# A minibinder on the sheet of a thioester hydrolase

The surface this binder covers is a stretch of β-sheet on an acyl-CoA thioester hydrolase from Jiangellaceae. Valines make its middle hydrophobic, while polar and charged residues line the rim. The binder, 82 residues long, lays its own strands across this patch.

Target sequence: MRHVYECSVRFDDLDAFGHVNNVTFAEYLQEARVDFAHRQLTTSGETPHEGSVVVHQSIDYLAPVPFRTEPLHVEVWVTRVGTTSFEVAYEVKDESTLFARATGVLVAFDVRSNTPRPVSPAEREVLERFHEPPT

Starting binder: HESLEARIRREAREAVAAARREDPDLRALTRIREGAPEPAVSDTGRQFRVVRYRLRNDERSADVFVIFTHQGAFIAAVSWQN

Predicted complex (target, then binder):
Amino acid sequence: MRHVYECSVRFDDLDAFGHVNNVTFAEYLQEARVDFAHRQLTTSGETPHEGSVVVHQSIDYLAPVPFRTEPLHVEVWVTRVGTTSFEVAYEVKDESTLFARATGVLVAFDVRSNTPRPVSPAEREVLERFHEPPT
Amino acid sequence: HESLEARIRREAREAVAAARREDPDLRALTRIREGAPEPAVSDTGRQFRVVRYRLRNDERSADVFVIFTHQGAFIAAVSWQN
Repeated sequence: MRHVYECSVRFDDLDAFGHVNNVTFAEYLQEARVDFAHRQLTTSGETPHEGSVVVHQSIDYLAPVPFRTEPLHVEVWVTRVGTTSFEVAYEVKDESTLFARATGVLVAFDVRSNTPRPVSPAEREVLERFHEPPT
Repeated sequence: HESLEARIRREAREAVAAARREDPDLRALTRIREGAPEPAVSDTGRQFRVVRYRLRNDERSADVFVIFTHQGAFIAAVSWQN
């Protein structure tokens, strides 16, 4: 299954041509990752998920996003789960248009030791629920 | 005295060599290309250096990402392309 983040377009997100700046797409992906981690990876009664290190990300810009009041949908799903890492894919879209497609390589991190750590069993269970093979 | 970049590359190469000793599938990828150390940032704003290695043979390829921290160099991810 895919995690869906509803992403507002702010006036400050626009470039001089009235379209969402390409750099801002990366911020939308980050917001979607943080939302995914908060809603899906944070175990009840524990501290919030500390986030991941993004060691690689690619973004394909497919269509411009003009200013709009309707939110974008940023879909996030898992394409692979490794020992200390997982790979994700994204789509930034609305009902009729795919604006961007992206991938990322994310590393689970132990903030105390400042090193990569194994994906926990609880995290792995969630990541597998959101798993779809690469297209 | 060794520069920071030279230390990053040396430790990263050692980490990749160790990973290949433990993994026959990585060992089978005999063409190795080392990238430049690049900054990476966590979603919470922590900063790291990452070195990407592209490992290939005629059939398969993988990216090996090495993260460099105060504690040294660690294999952070192995991303198979096929």

All structures and effects described here come from computation, not from experiment. Each candidate makes substitutions in the working design, the best binder so far, and is compared with it.

## The central patch and its borders

The first candidate combines H70Q and A77L. Binder H70, in a loop, grazes target N114, and strand residue A77 lightly touches target V55, S85, V105 and V107. Here the pair sharply lowers predicted binding. No reliable pose emerges. Leucine may be too bulky between the sheets, but its effect cannot be separated from that of H70Q.

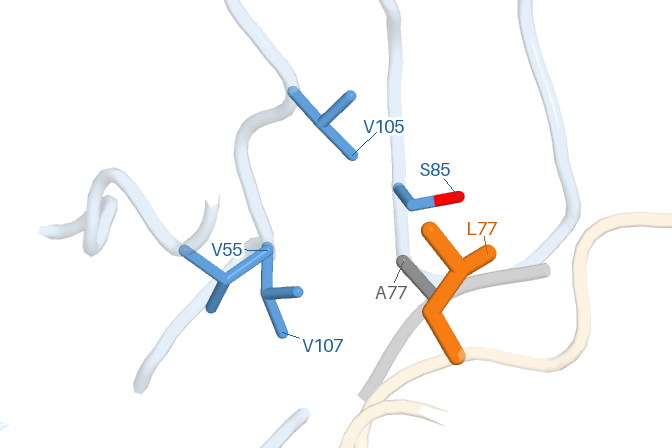
A77L beside target V55, S85, V105 and V107, with the old side chain gray, the new one orange and target residues blue. Here and below, any dashes link polar atoms that lie close in one sampled model; only those that persist from model to model count as bonds in the text.

V41I alters a binder strand residue that only brushes target V54. This substitution leaves modelled binding about as it is, and is not kept. Isoleucine touches V54 just as lightly, although binder F48 gains contact with target N114. The extra carbon apparently finds little to rest against.

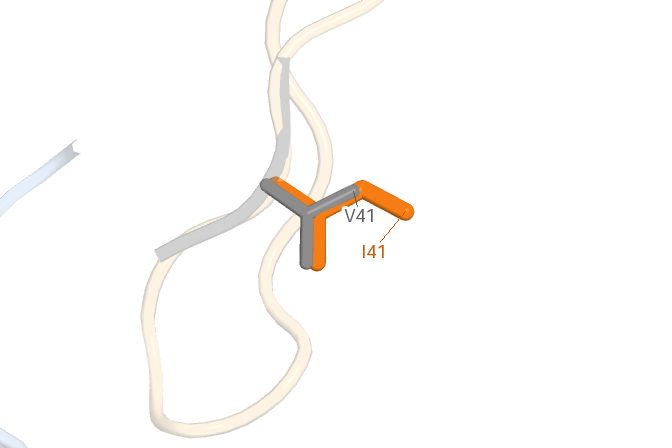
V41I, with no target residue near enough to be drawn.

S42P and S79D change two strands: binder S42 rests on target V53, and S79 hydrogen-bonds to target E87. The variant is predicted to engage the target far less strongly than the working design. Its placement is uncertain, and either change could be responsible. Proline lacks the amide hydrogen used in strand pairing, while aspartate brings negative charge toward E87.

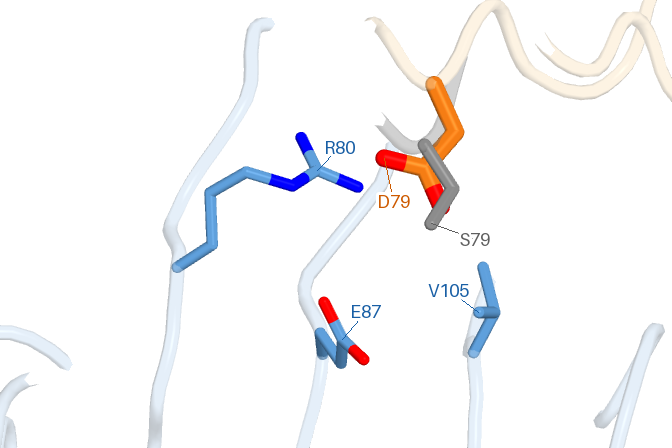
S79D with target R80, E87 and V105.

V50P replaces a binder valine lying against target V55, and V78A shortens one that skims target S85 and E87. The computed outcome is a greatly destabilized complex, with no dependable arrangement. Proline may distort its strand, and alanine favors strands less than valine does, so the binder's own sheet may suffer.

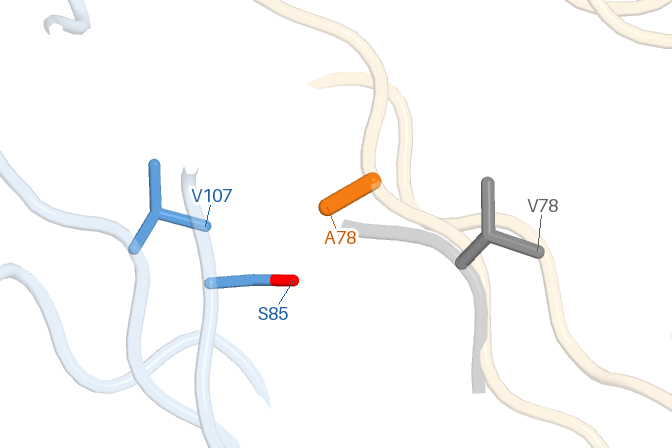
V78A with target S85 and V107.

I67V comes with A76I. Binder I67 sits against target V53, F109 and P116, while A76 touches target V107 and makes a backbone hydrogen bond to target T84. With both substitutions, affinity is expected to fall steeply. The model cannot place this binder confidently. Bulk removed from one strand is perhaps not made good by bulk added to its neighbor.

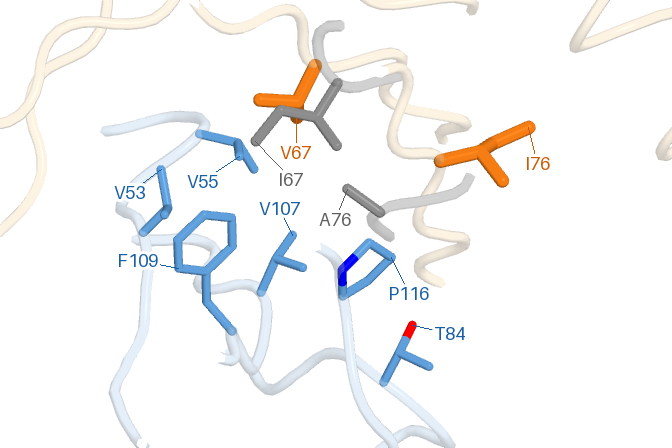
A76I and I67V among target V53, V55, T84, V107, F109 and P116.

## The strand edge and the facing sheets

The next candidate carries V41L and F74L. Binder V41 has only its faint contact with target V54, whereas loop residue F74 leans on target T115 and P116. Here the substitutions raise predicted binding, and both enter the working design.

The pose shifts. Binder L41 makes a backbone-to-backbone hydrogen bond with target V54, while L74 has no steady partner. Binder D43 draws closer to target S52, I67 trades target V53 and P116 for V55, and A76 loses its bond to target T84. Loosening the loop may let the strand edges pair more closely, but neither substitution can take sole credit.

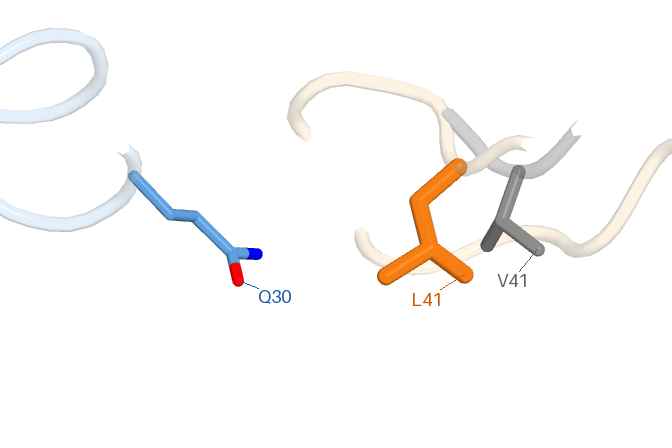
V41L with target Q30.

F48I and V50F move an aromatic ring along one binder strand. F48 lies against target V53 and F109, and V50 against target V55. Together they greatly weaken modelled binding. No trustworthy pose remains. The surface may need a large side chain at binder position 48 and a smaller one at 50, so that hydrophobicity alone is not enough.

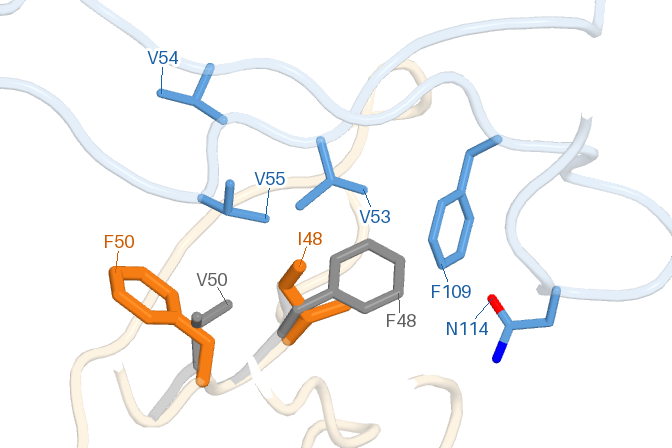
F48I and V50F, laid onto the working design's pose, with target V53, V54, V55, F109 and N114.

V50A and I75A trim two binder side chains, the first covering target V55 and the second target F109, N114 and T115. This variant is predicted to hold the target much less strongly, and it has no well-defined position. Alanines probably leave gaps at one or both sites and bury less hydrophobic surface.

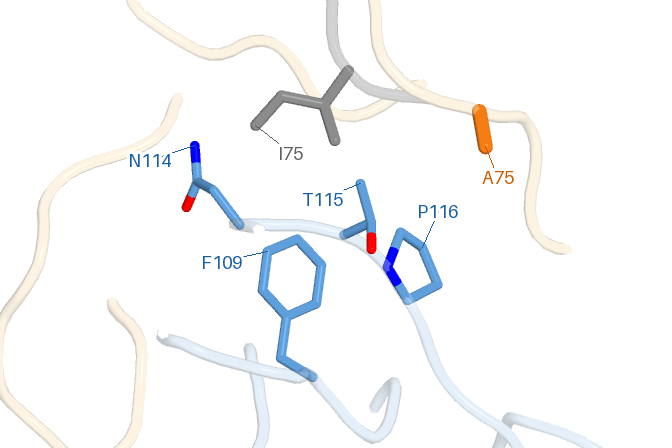
I75A, laid onto the working design's pose, with target F109, N114, T115 and P116.

F48V is paired with W80Y. Binder F48 covers target V53 and F109, and binder W80 spreads over target R80, S85, F86, E87 and V105. The computed outcome is a far less stable complex, too uncertain for new contacts to be read. Loss of the ring at position 48 would fit the result for the F48I candidate, although tyrosine may contribute.

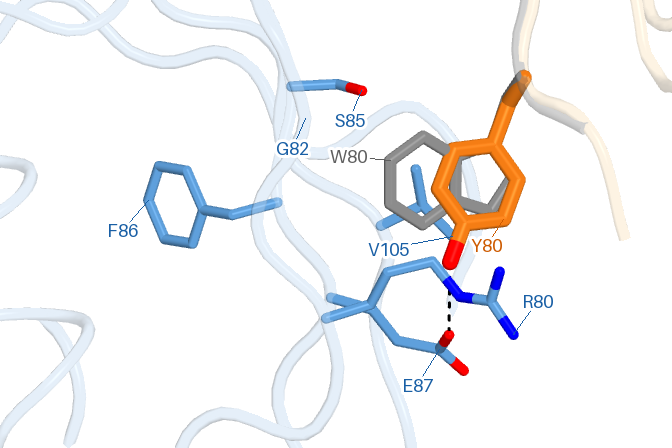
W80Y with target R80, G82, S85, F86, E87 and V105.

F65I, on its own, replaces a binder ring that contacts target V55, H56 and V105. With this substitution, affinity is expected to decrease greatly. Isoleucine reaches only V55. Binder W80 also loses target S85, F86 and E87, though binder R52 gains a hydrogen bond to target H56. The phenyl ring seems to span a width that isoleucine cannot, and may help seat the adjacent strand.

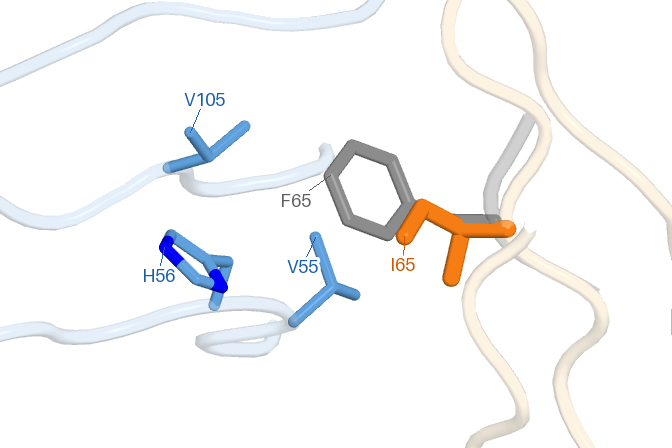
F65I with target V55, H56 and V105.

## The flanking loops

R46F and I67L change rim and center together. Binder R46 hydrogen-bonds to N114 in a target loop, and I67 now rests on target V55, V107 and F109. Here the two lower predicted binding by a wide margin.

Binder F46 touches target V111 but cannot make the hydrogen bond, and L67 keeps V55 and F109 but misses V107. Binder F48 gains target N114, while D43 loosens from target S52 and V50 leaves target V55. The lost polar bond, leucine's different branching, or both may unsettle the fit.

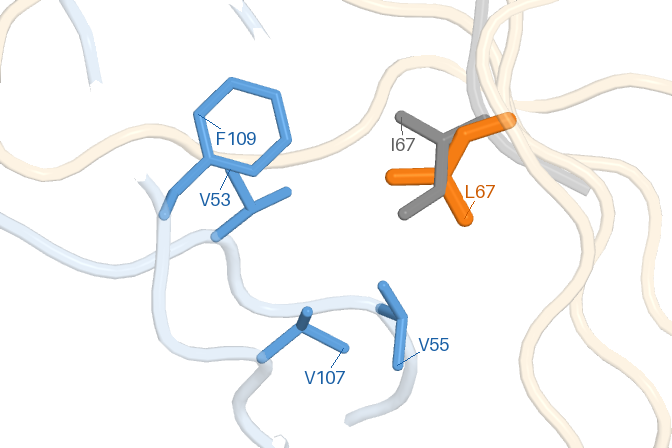
I67L with target V53, V55, V107 and F109.

D43Q accompanies T69N. Binder loop residue D43 forms a salt bridge with R33 on a target helix and nestles against target S52, hydrogen-bonding to its backbone. Binder T69 scarcely meets target N114. The pair severely weakens modelled binding, leaving no convincing pose. Neutral glutamine cannot form the salt bridge, which may explain part of the loss.

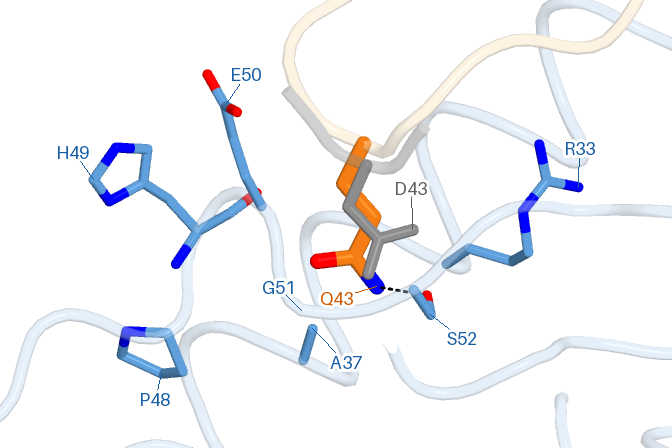
D43Q near target R33, H49, E50, G51 and S52.

D43V changes the same aspartate, while I75V shortens the binder residue on target F109, N114 and T115. The variant is predicted to engage the target less strongly. Binder V43 keeps its backbone bond and packing with target S52, but the salt bridge and side-chain hydrogen bond disappear. Binder V75 no longer reaches target N114, and F65 loses target V105. Both polar and packing losses could matter.

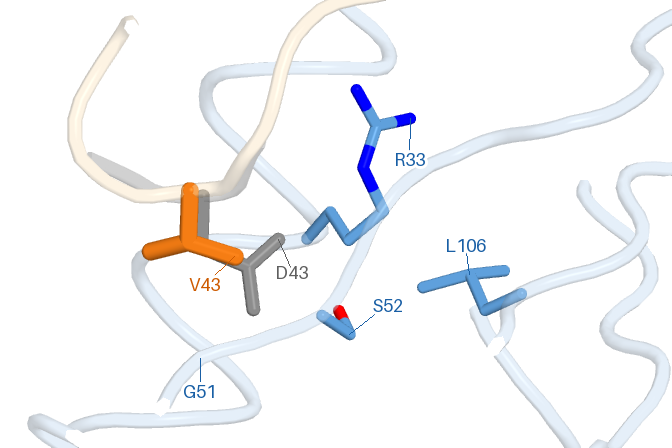
D43V with target R33, G51, S52 and L106.

D43E alone keeps the charge facing target R33 and S52 but lengthens the side chain by one carbon. The computed outcome is a destabilized complex. Glutamate retains the backbone pairing and also hydrogen-bonds to S52, yet it makes no salt bridge with R33. This suggests that the site needs aspartate's short reach as well as its charge.

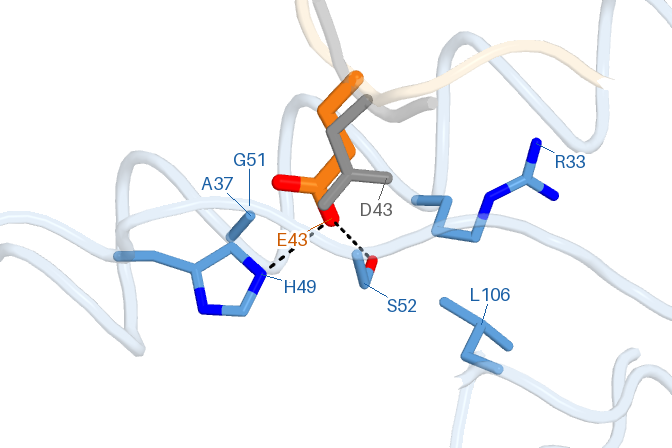
D43E with target R33, A37, H49, G51, S52 and L106.

## The binder's C-terminal strand

F48W enlarges the binder ring on target V53 and F109, and Q81I replaces a residue whose backbone hydrogen-bonds to target R80. With these substitutions, affinity is expected to drop sharply. No pose can be assigned with confidence. Tryptophan may overfill a space suited to phenylalanine, but Q81I cannot be ruled out as a cause.

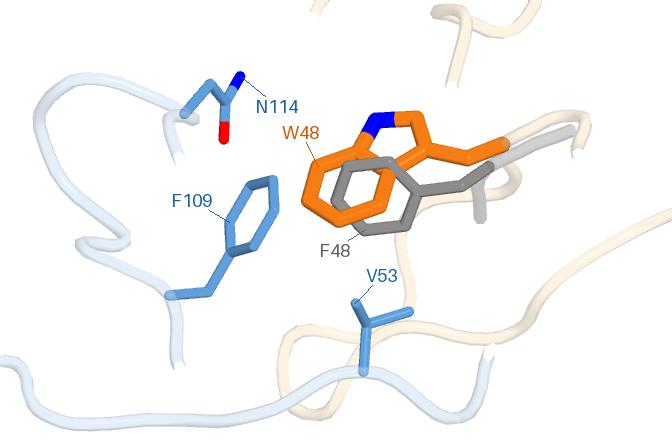
F48W with target V53, F109 and N114.

W80L puts a smaller, aliphatic side chain where the binder's tryptophan covers target R80, S85, F86, E87 and V105. Here the substitution raises predicted binding and joins the working design.

Leucine fits against target R80, V81, F86 and V105. Binder D63 gains a salt bridge with target R80, and T44 meets target E50. There are apparent costs: binder R52 approaches the like-charged target R80, Q81 loses its bond to that arginine, and D43 and I75 lose packing with target S52 and N114 respectively. The compact leucine may let this end of the sheet settle and the new charge pair form.

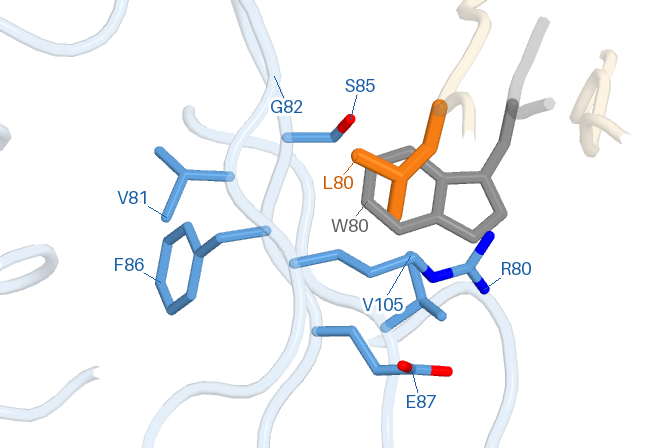
W80L with target R80, V81, G82, S85, F86, E87 and V105.

## The whole interface

The best design overall carries V41L, F74L and W80L, and is predicted to bind far better than the starting binder, with a confidently modelled interface.

Final binder: HESLEARIRREAREAVAAARREDPDLRALTRIREGAPEPALSDTGRQFRVVRYRLRNDERSADVFVIFTHQGALIAAVSLQN

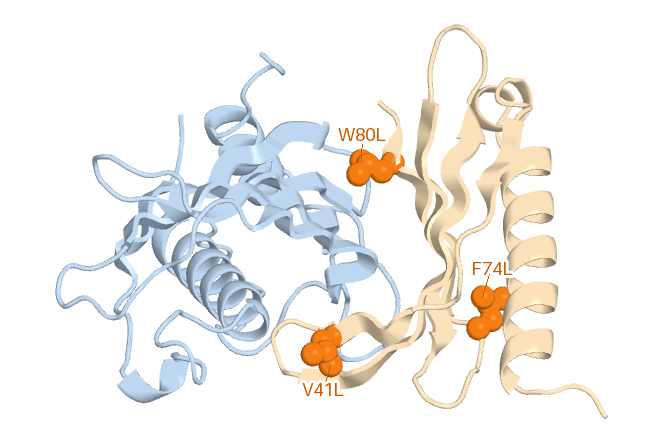
The whole final complex, with the target pale blue, the binder pale orange and the side chains changed by V41L, F74L and W80L as orange spheres.

The predictions favor a closely fitted hydrophobic center: binder F48, V50, F65, I67 and I75 over target V53, V55, V105, V107 and F109. The case for phenylalanine at 65 is the most direct, since the other positions change only in paired substitutions.

At the edges, they favor backbone pairing of binder L41 and D43 with target V54 and S52, and a short acidic side chain at 43 for target R33. Leucine at 41 is supported only together with F74L. At binder position 80, leucine is preferred to tryptophan, with D63 answering the charge of target R80.

The models argue against prolines in the contacting strands, an acid facing target E87, and resizing the central side chains, although most of these warnings rest on paired changes. What they favor is a binder that preserves the fit over the valines and pairs its backbone and charges precisely around them.